Engineer: The target is a bacterial Trm112p-like protein, with this sequence: MVNPELLKILVCPENKTPLHPAAPEVLDALNAEVVAGTLKNRAGDTVTDLIQEGLIREDGAVLYIVRDDIPVMLIEEAVPLAKDGSDC

The starting antibody Fv, numbered sequentially along each chain, is: VH: EVQLVESGGGLVQPGGSLRLSCVASGFTFRKSTMNWVRQAPGKGLEWLSYISALFSNEYYADSVKGRFTISRDNAKNSMYLQMNSLRAEDTAVYYCVRFTYKKSGNIMALTSVSWGQGTLVTVSS VL: DIVMTQSPLSLPVTPGEPASISCRSSQSLLRNGNNYLDWYLQKPGQSPQLLIYLASKRASGVPDRFSGSGSGTDFTLKISRVEAEDVGVYYCMQQFKLYTFGQGTRLEIK

Folding the sequences together gives this model.
């Protein structure tokens, strides 16, 4: 789990807007795509490891992966989220 | 009890179109990945398409890409398959299929599958 | 992209004898120590049912006479003693990148 104090100050490196933890159901939906081999990050690389935690930008457009309690704050490794029908 | 009920099959001429529907019950539909699979008479199973939970990302087998469109309406617990430019080789029973995944630590795997009864599509002159 | 090839395509068996079905994929199904290969049985007039997932794990309610093995590209389903209720068509399916079924193996009683 990302340290709550760190979460208060974290922002997206792309647009400097706040992030919030992804709900369990969002992680479950993304992980179904991980196991199907269909989830890609912004670099076009297939995400092959299950997502244990994620941080969603306030506009709901991207998820940053958290690995071993450490946020991976790289724009190219972020997972784009679909705009239509998003309940993030 | 998980139930998946397909409808919309029938006889159609080559080049024609059909829209299949699947109505789901017995689980939280919006949280589930949903699939279409077909089986031509006397032939094997062919996975066609899936639509992801929450984000509605669509994926297609090469055999139907560009001709078929999957969609879902979570308010109606329904999934659809729009089939265009139909060919004789599209003649099959079409199944609505739910794959259920279980997560255990760093592993997530398909552990059960629910199938509808199927709806027959016949493409013939 | 991933092609799944089964053999034999037809398998007549005497009740009480073992049966073995082979499945080969066009590329490795191994990811993070797991083989993303499933086995299904479609009994006559029924929808397919999951038998084995992750190459070797039995689905809920599947008798222990069914077992799966293999890794990478080569997989085997074994039935230690065939019963009359085991008649049907057996499919392997990869779940490594989307989903692809094998052609099926029809198991029949001699």
């Amino acid at each position: 789990m990302v340290n709550p104090e760190l979460l208060k100050i974290l922002v997206c490196p792309e647009n400097k807007t706040p992030l919030h933890p992804a709900a369990p159901e969002v992680l479950d939906a993304l992980n179904a795509e991980v196991v199907a081999g269909t989830l890609k990050n912004r670099a076009g690389d297939t995400v092959t490891d299950l997502i244990q935690e994620g941080l969603i930008r306030e506009d709901g457009a991207v998820l940053y992966i958290v690995r071993d309690d450490i946020p991976v704050m790289l724009i190219e490794e972020a997972v784009p989220l679909a705009k239509d029908g998003s309940d993030c | 009890e998980v139930q998946l009920v397909e409808s919309g099959g029938g006889l159609v001429q080559p080049g024609g179109s059909l829209r299949l529907s699947c109505v789901a019950s017995g689980f939280t539909f919006r949280k589930s990945t949903m699939n279409w699979v077909r089986q031509a008479p006397g032939k094997g199973l062919e996975w066609l398409s899936y639509i992801s939970a929450l984000f509605s990302n669509e994926y297609y087998a090469d055999s139907v890409k560009g001709r078929f469109t999957i969609s879902r309406d979570n308010a109606k617990n329904s999934m659809y398959l729009q089939m265009n430019s139909l060919r004789a080789e599209d003649t099959a029973v079409y199944y609505c299929v739910r794959f259920t995944y279980k997560k255990s630590g760093n592993i997530m795997a398909l552990t059960s599958v629910s199938w509808g009864q199927g709806t027959l599509v016949t493409v013939s002159s | 992209d991933i092609v799944m090839t089964q053999s034999p395509l037809s398998l007549p068996v005497t009740p009480g004898e073992p049966a073995s079905i082979s499945c080969r994929s066009s590329q490795s199904l191994l990811r993070n120590g797991n083989n993303y290969l499933d086995w299904y049985l479609q009994k006559p007039g029924q929808s397919p049912q999951l038998l084995i997932y992750l190459a070797s794990k039995r689905a809920s309610g599947v008798p222990d006479r069914f077992s799966g093995s293999g890794s990478g590209t080569d997989f085997t389903l074994k039935i230690s003693r065939v019963e009359a209720e085991d008649v049907g068509v057996y499919y392997c399916m990869q779940q490594f990148k989307l989903y692809t079924f094998g052609q099926g193996t029809r198991l029949e009683i001699k």

Analyst: All the structures and effects here are computed predictions about the binding interface, not measurements.

Engineer: What happens with heavy-chain G105N, in CDR-H3?

Analyst: Predicted binding is essentially unchanged. Gly105 only grazes the target's Gln52, and asparagine finds no lasting partner on the target. The added amide seems to offer nothing here, so the starting design remains the incumbent.

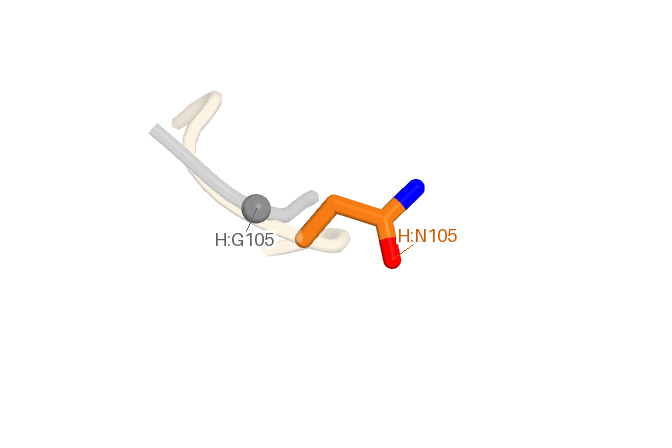
Heavy-chain G105N has no target residue near enough to draw; close-ups show the old side chain in gray, the new in orange and target residues in blue. Throughout, dashed lines are the polar contacts of just the one model drawn; the text follows the consensus of the predictions, so the two can differ.

Engineer: How about light-chain K97H, in CDR-L3?

Analyst: Predicted binding is improved. Lys97 only brushes the target's Ala36 and Gly37, where a helix gives way to a loop, whereas histidine hydrogen-bonds to the Gly37 backbone. A compact polar ring plausibly meets that backbone more readily than a long, flexible lysine. This candidate becomes the incumbent.

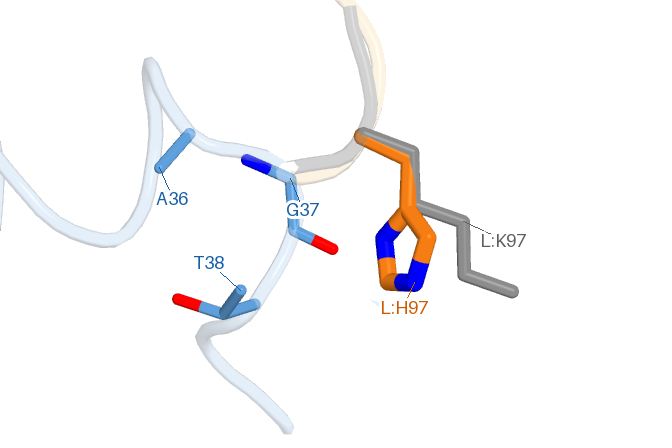
Light-chain K97H is shown with target Ala36, Gly37 and Thr38.

Engineer: What does heavy-chain M108V do in CDR-H3?

Analyst: It makes a much poorer predicted binder. Met108 lies against the target's Asn31, Ala32 and Val35 on the helix, and Leu50 in a loop. Valine keeps Val35 and Leu50 but gives up Asn31 and Ala32. In this setting, the shorter side chain probably leaves too much of the helix uncovered, and methionine stays.

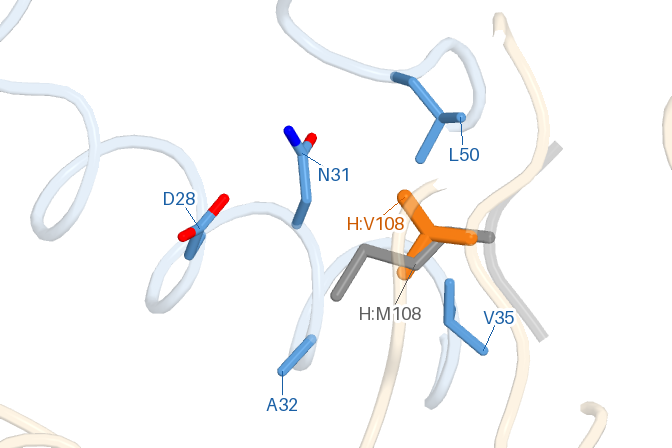
Heavy-chain M108V is shown with target Asp28, Asn31, Ala32, Val35 and Leu50.

Engineer: And heavy-chain N106T, in the same loop?

Analyst: Predicted affinity is about level. Asn106 hydrogen-bonds to the target's Gln52, while threonine only skims Leu50 and Gln52. That bond apparently adds little, perhaps because water can satisfy these polar groups just as well. The incumbent stands.

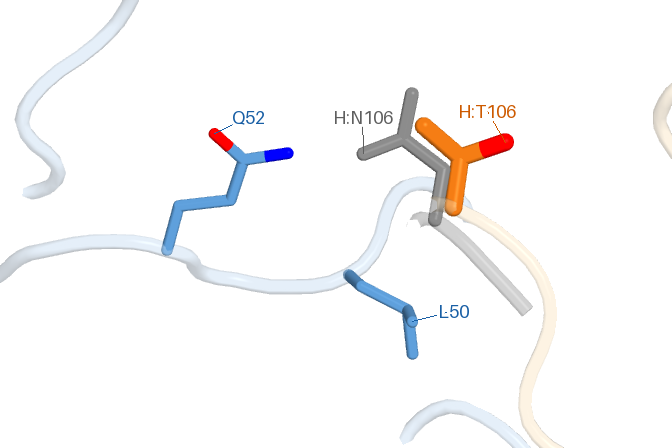
Heavy-chain N106T is shown with target Leu50 and Gln52.

Engineer: What about light-chain R31Q, in CDR-L1?

Analyst: Predicted binding is sharply reduced. Arg31 hydrogen-bonds to the backbone of the target's Val35 and rests against Thr48. The glutamine candidate cannot be placed reliably on the target, so its contacts are unknown. Arginine's reach and positive charge may suit the exposed carbonyls at the end of the helix, and it is retained.

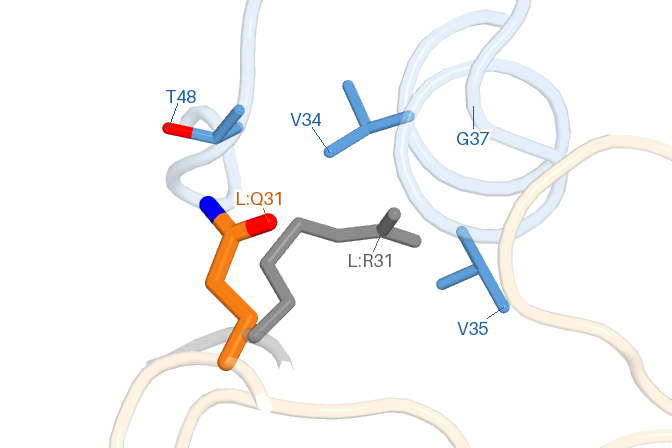
Light-chain R31Q, overlaid on the earlier design's pose, is shown with target Val34, Val35, Gly37 and Thr48.

Engineer: How does light-chain L98F fare in CDR-L3?

Analyst: Predicted affinity is far lower. Leu98 forms a backbone-to-backbone hydrogen bond with the target's Ala36 and nestles against Thr38. With phenylalanine, the binding arrangement becomes uncertain. The ring may be too bulky for so close an approach of the backbones, though there is no trustworthy structure to confirm that. Leucine stays.

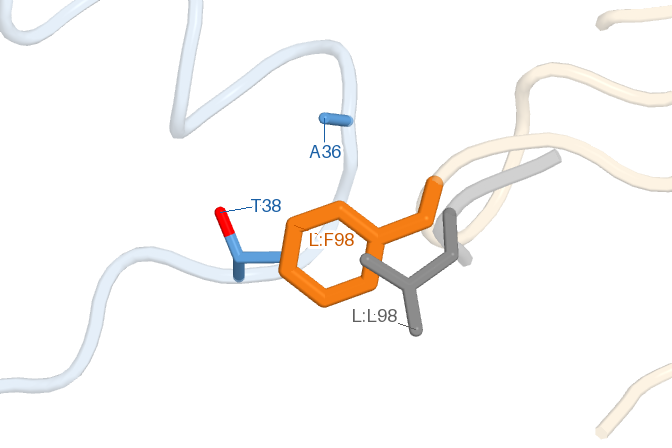
Light-chain L98F, overlaid on the earlier design's pose, is shown with target Ala36 and Thr38.

Engineer: What comes of heavy-chain L54I, in CDR-H2?

Analyst: This candidate is a better predicted binder. Leu54 touches the target's Glu25, Val26 and Ala29 at the start of the helix, while isoleucine keeps only Ala29, so the contacts alone don't explain the gain. Branching nearer the backbone might fit the loop's shape better. The swap joins light-chain K97H in the incumbent.

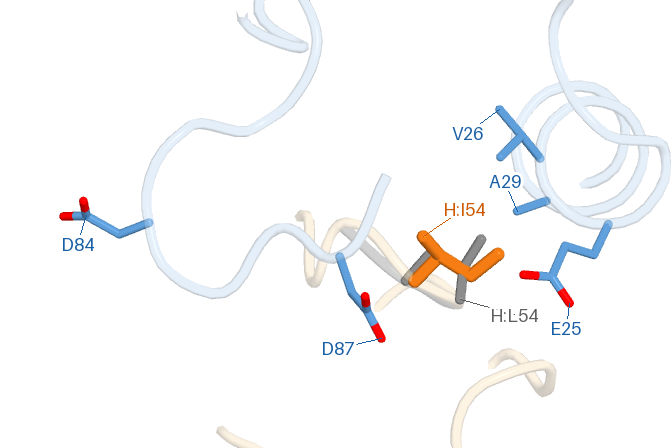
Heavy-chain L54I is shown with target Glu25, Val26, Ala29, Asp84 and Asp87.

Engineer: And heavy-chain Y101F, in CDR-H3?

Analyst: Predicted affinity is higher. Both rings sit against the target's Ala32 and Val35. Tyrosine's hydroxyl makes no hydrogen bond to the target, so removing it may spare the cost of burying a polar group beside a nonpolar patch. Heavy-chain Met108 also loses its contact with target Ala32. Phe101 is carried forward.

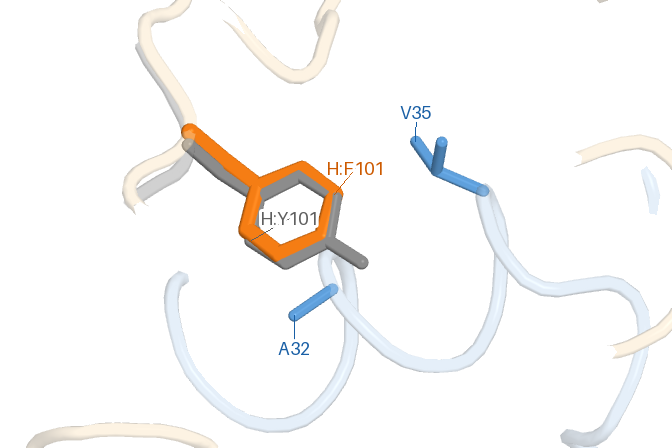
Heavy-chain Y101F is shown with target Ala32 and Val35.

Engineer: What if that position changes again, with heavy-chain F101I?

Analyst: Predicted binding is reduced. Isoleucine still meets the target's Ala32 but no longer reaches Val35. Elsewhere, heavy-chain Ala53 loses contact with target Ala29, and heavy-chain Asn106 loses its bond to target Gln52. Being nonpolar seems insufficient without the breadth of a ring, so the incumbent keeps phenylalanine.

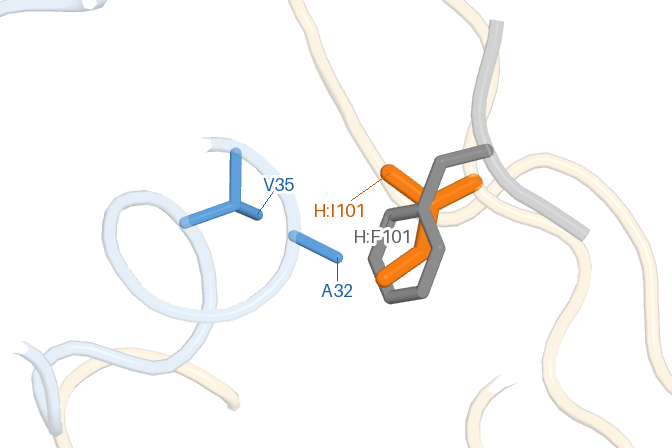
Heavy-chain F101I is shown with target Ala32 and Val35.

Engineer: What does light-chain F96Y do in CDR-L3?

Analyst: It leaves predicted binding much as it is. Either ring makes only glancing contact with the target's Val35, Ala36 and Gly37. The hydroxyl probably matters little because this side chain is so loosely engaged. The swap is not adopted.

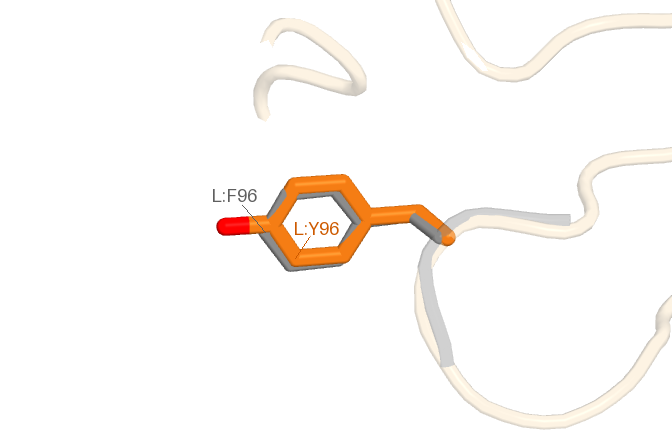
Light-chain F96Y is shown with no target residue near enough to draw.

Engineer: How about heavy-chain S56G, in CDR-H2?

Analyst: There is no real change in predicted affinity. Neither residue keeps in contact with the target. Heavy-chain Ile54 picks up target Glu25 and heavy-chain Tyr59 bonds to the backbone of target Thr38, while heavy-chain Lys103 loses its hydrogen bond to target Gln52. These shifts may be minor or may cancel, and serine stays.

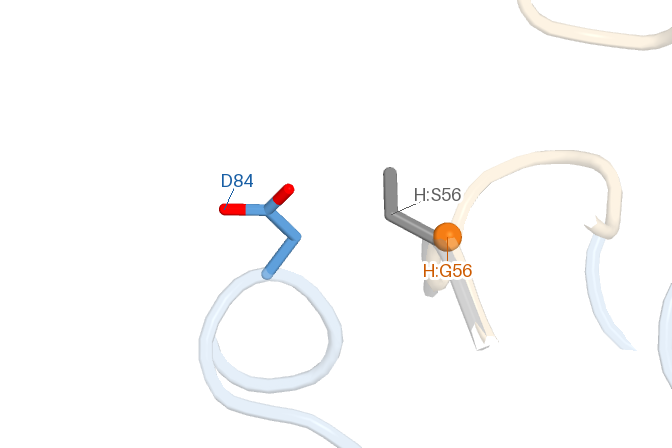
Heavy-chain S56G is shown with target Asp84.

Engineer: And the charge reversal heavy-chain E58K, also in CDR-H2?

Analyst: Predicted binding holds about steady. Glu58 has no regular target partner, whereas lysine forms a salt bridge with the target's Asp87, and heavy-chain Ile54 again meets target Glu25. Asp87 lies near the end of its chain, where mobility and water could make a charge pair worth little. The incumbent is kept.

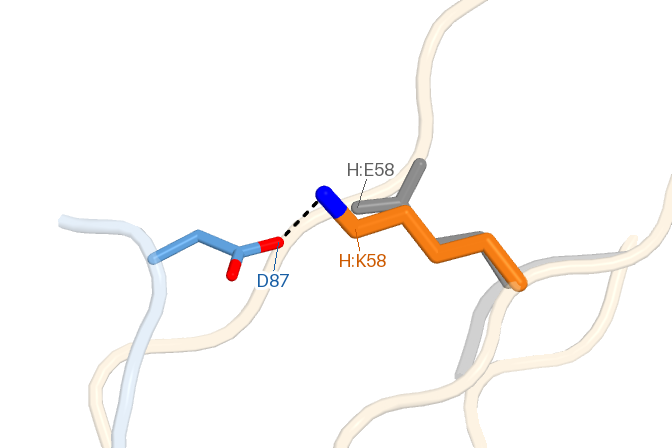
Heavy-chain E58K is shown with target Asp87.

Engineer: What happens with light-chain R31P?

Analyst: The candidate is a poorer predicted binder. In the incumbent, Arg31 hydrogen-bonds to the backbone of the target's Val34 and Val35 and lies along Thr48. Proline keeps none of this, and neighboring light-chain Asn32 loses its bond to target Asp49. Together with the glutamine result, this suggests the site wants a long, positively charged donor, so arginine remains.

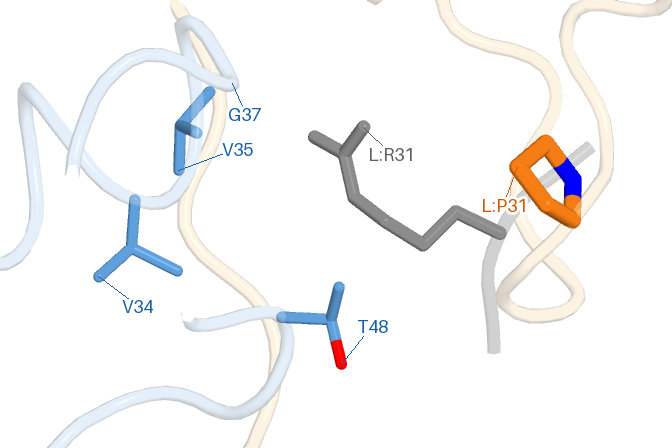
Light-chain R31P is shown with target Val34, Val35, Gly37 and Thr48.

Engineer: What about heavy-chain A53W, in CDR-H2?

Analyst: Predicted affinity drops steeply. Ala53 sits against the target's Ala29, and tryptophan extends that contact to Glu25 and Asp28. Heavy-chain Ile54 also gains target Val26, and heavy-chain Met108 regains target Ala32. The extra contact doesn't pay, possibly because the large ring crowds the helix and shields acidic side chains from water. Alanine is retained.

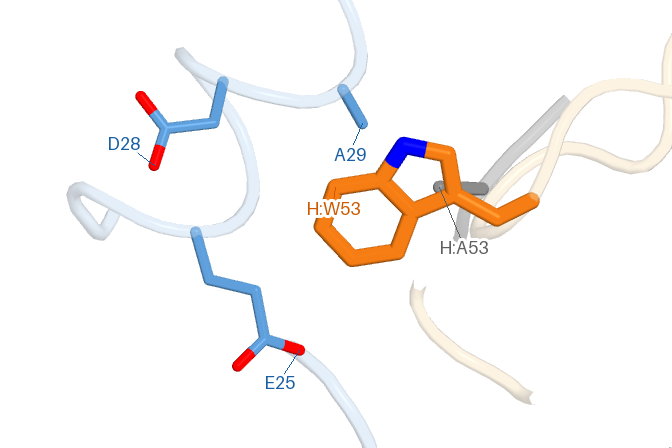
Heavy-chain A53W is shown with target Glu25, Asp28 and Ala29.

Engineer: How does heavy-chain N57S do in that loop?

Analyst: Predicted binding is greatly reduced. Asn57 hydrogen-bonds to the target's Glu33, but serine only brushes Glu33 and Ala82. It is probably too short to supply a donor that this carboxylate needs. Heavy-chain Met108 regains target Ala32 without making up the loss, and asparagine stays.

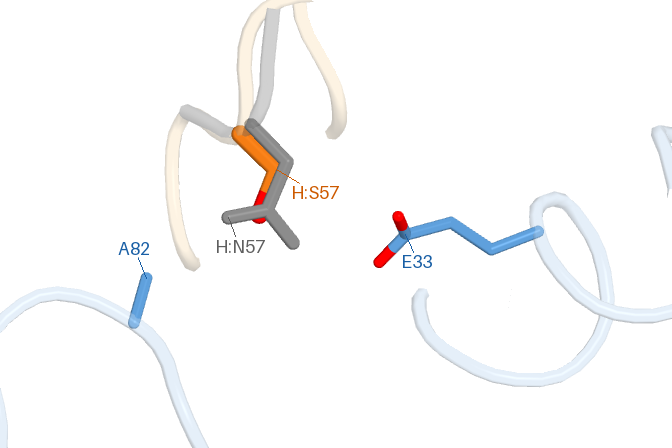
Heavy-chain N57S is shown with target Glu33 and Ala82.

Engineer: And heavy-chain Y50R, at the base of CDR-H2?

Analyst: That gives a far poorer predicted binder. Tyr50 lies against the target's Ala36 and Thr38 and hydrogen-bonds to Thr38. Arginine trades these for a salt bridge with target Glu33 and a bond to the backbone of target Ala32. Meanwhile, heavy-chain Asn57 loses its bond to Glu33, and heavy-chain Ala53 parts from target Ala29. The new charge pair seems to disrupt a better-fitting network, so tyrosine is kept.

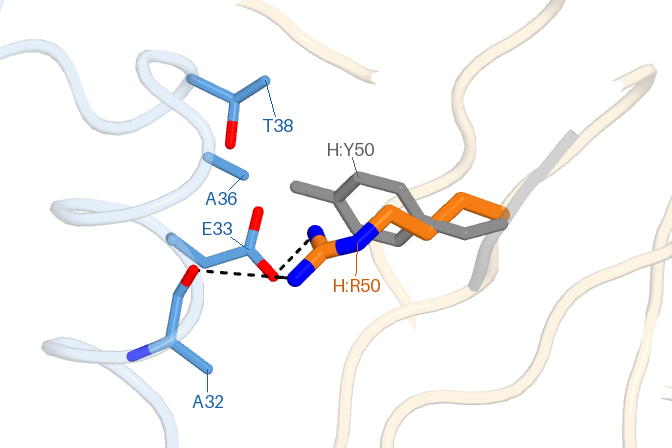
Heavy-chain Y50R is shown with target Ala32, Glu33, Ala36 and Thr38.

Engineer: What does light-chain Y99M do in CDR-L3?

Analyst: Predicted affinity is much lower. Tyr99 only grazes the target's Ala36, and methionine makes no lasting target contact, a difference too small to explain the result. The ring may support CDR-L3 or the junction between the antibody chains. The incumbent keeps it.

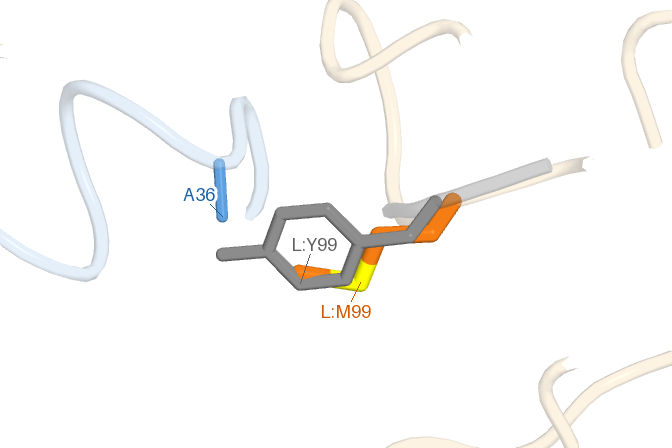
Light-chain Y99M is shown with target Ala36.

Engineer: What about heavy-chain M108V again, on the current incumbent?

Analyst: This time predicted binding is about unchanged. Met108 now touches the target's Asn31, Val35 and Leu50. Valine keeps the latter pair, and heavy-chain Tyr59 gains a bond to the backbone of target Thr38. The incumbent has acquired heavy-chain L54I+Y101F since the earlier attempt, and Met108 no longer covers Ala32, so shortening it may cost less. The incumbent stays as it is.

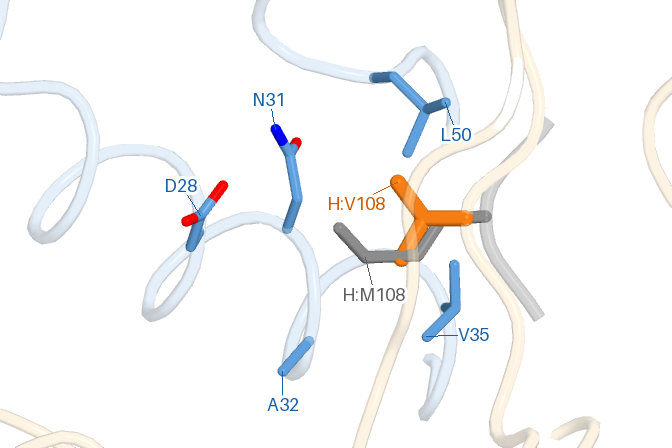
Heavy-chain M108V on the later incumbent is shown with target Asp28, Asn31, Ala32, Val35 and Leu50.

Engineer: Which design is best overall?

Analyst: The one combining light-chain K97H with heavy-chain L54I+Y101F. It is a far better predicted binder than the start, and its interface is modelled with confidence. Its sequence is: VH: EVQLVESGGGLVQPGGSLRLSCVASGFTFRKSTMNWVRQAPGKGLEWLSYISAIFSNEYYADSVKGRFTISRDNAKNSMYLQMNSLRAEDTAVYYCVRFTFKKSGNIMALTSVSWGQGTLVTVSS VL: DIVMTQSPLSLPVTPGEPASISCRSSQSLLRNGNNYLDWYLQKPGQSPQLLIYLASKRASGVPDRFSGSGSGTDFTLKISRVEAEDVGVYYCMQQFHLYTFGQGTRLEIK

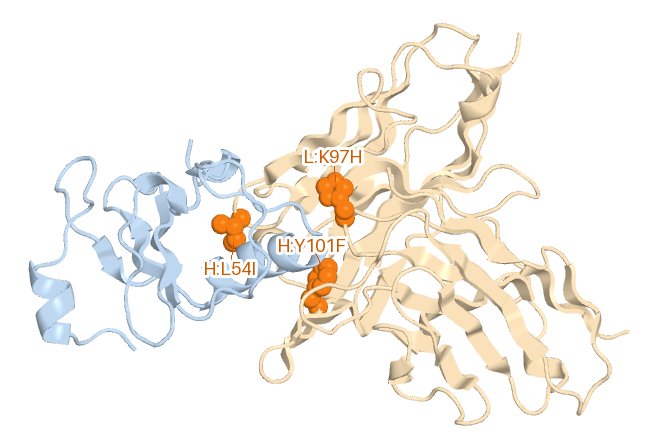
The whole final complex is shown with the target in pale blue, the binder in pale orange and the side chains that differ from the start as orange spheres.

Engineer: So what does this target want from a binder?

Analyst: The predictions favor a close fit along the target's helix from Glu25 to Ala36 and the turn beyond it. Over target Ala32 and Val35, they prefer a nonpolar ring, heavy-chain Phe101. Beside target Ala29, they prefer a small residue at heavy-chain 53 and isoleucine at 54. Heavy-chain 108 covers target Val35 and Leu50, and methionine is the safer choice because valine's effect depends on the background.

The polar contacts need the right reach. Heavy-chain Asn57 serves target Glu33, and heavy-chain Tyr50 serves target Thr38. Light-chain Arg31, Leu98 and His97 bond to the target's backbone from Val34 to Gly37, and light-chain Tyr99 is favored despite scant contact. Heavy-chain Arg30 and Lys31 pair with target Glu25, and heavy-chain Phe55 covers target Val26, Leu30 and Leu81, though no swap tests those positions.

The swaps at heavy-chain 56, 58, 105 and 106 and light-chain 96 make little predicted difference. The predictions argue against bulky rings at heavy-chain 53 or light-chain 98, against shortening heavy-chain Asn57 or light-chain Arg31, and against trading a well-fitted side chain for a new salt bridge.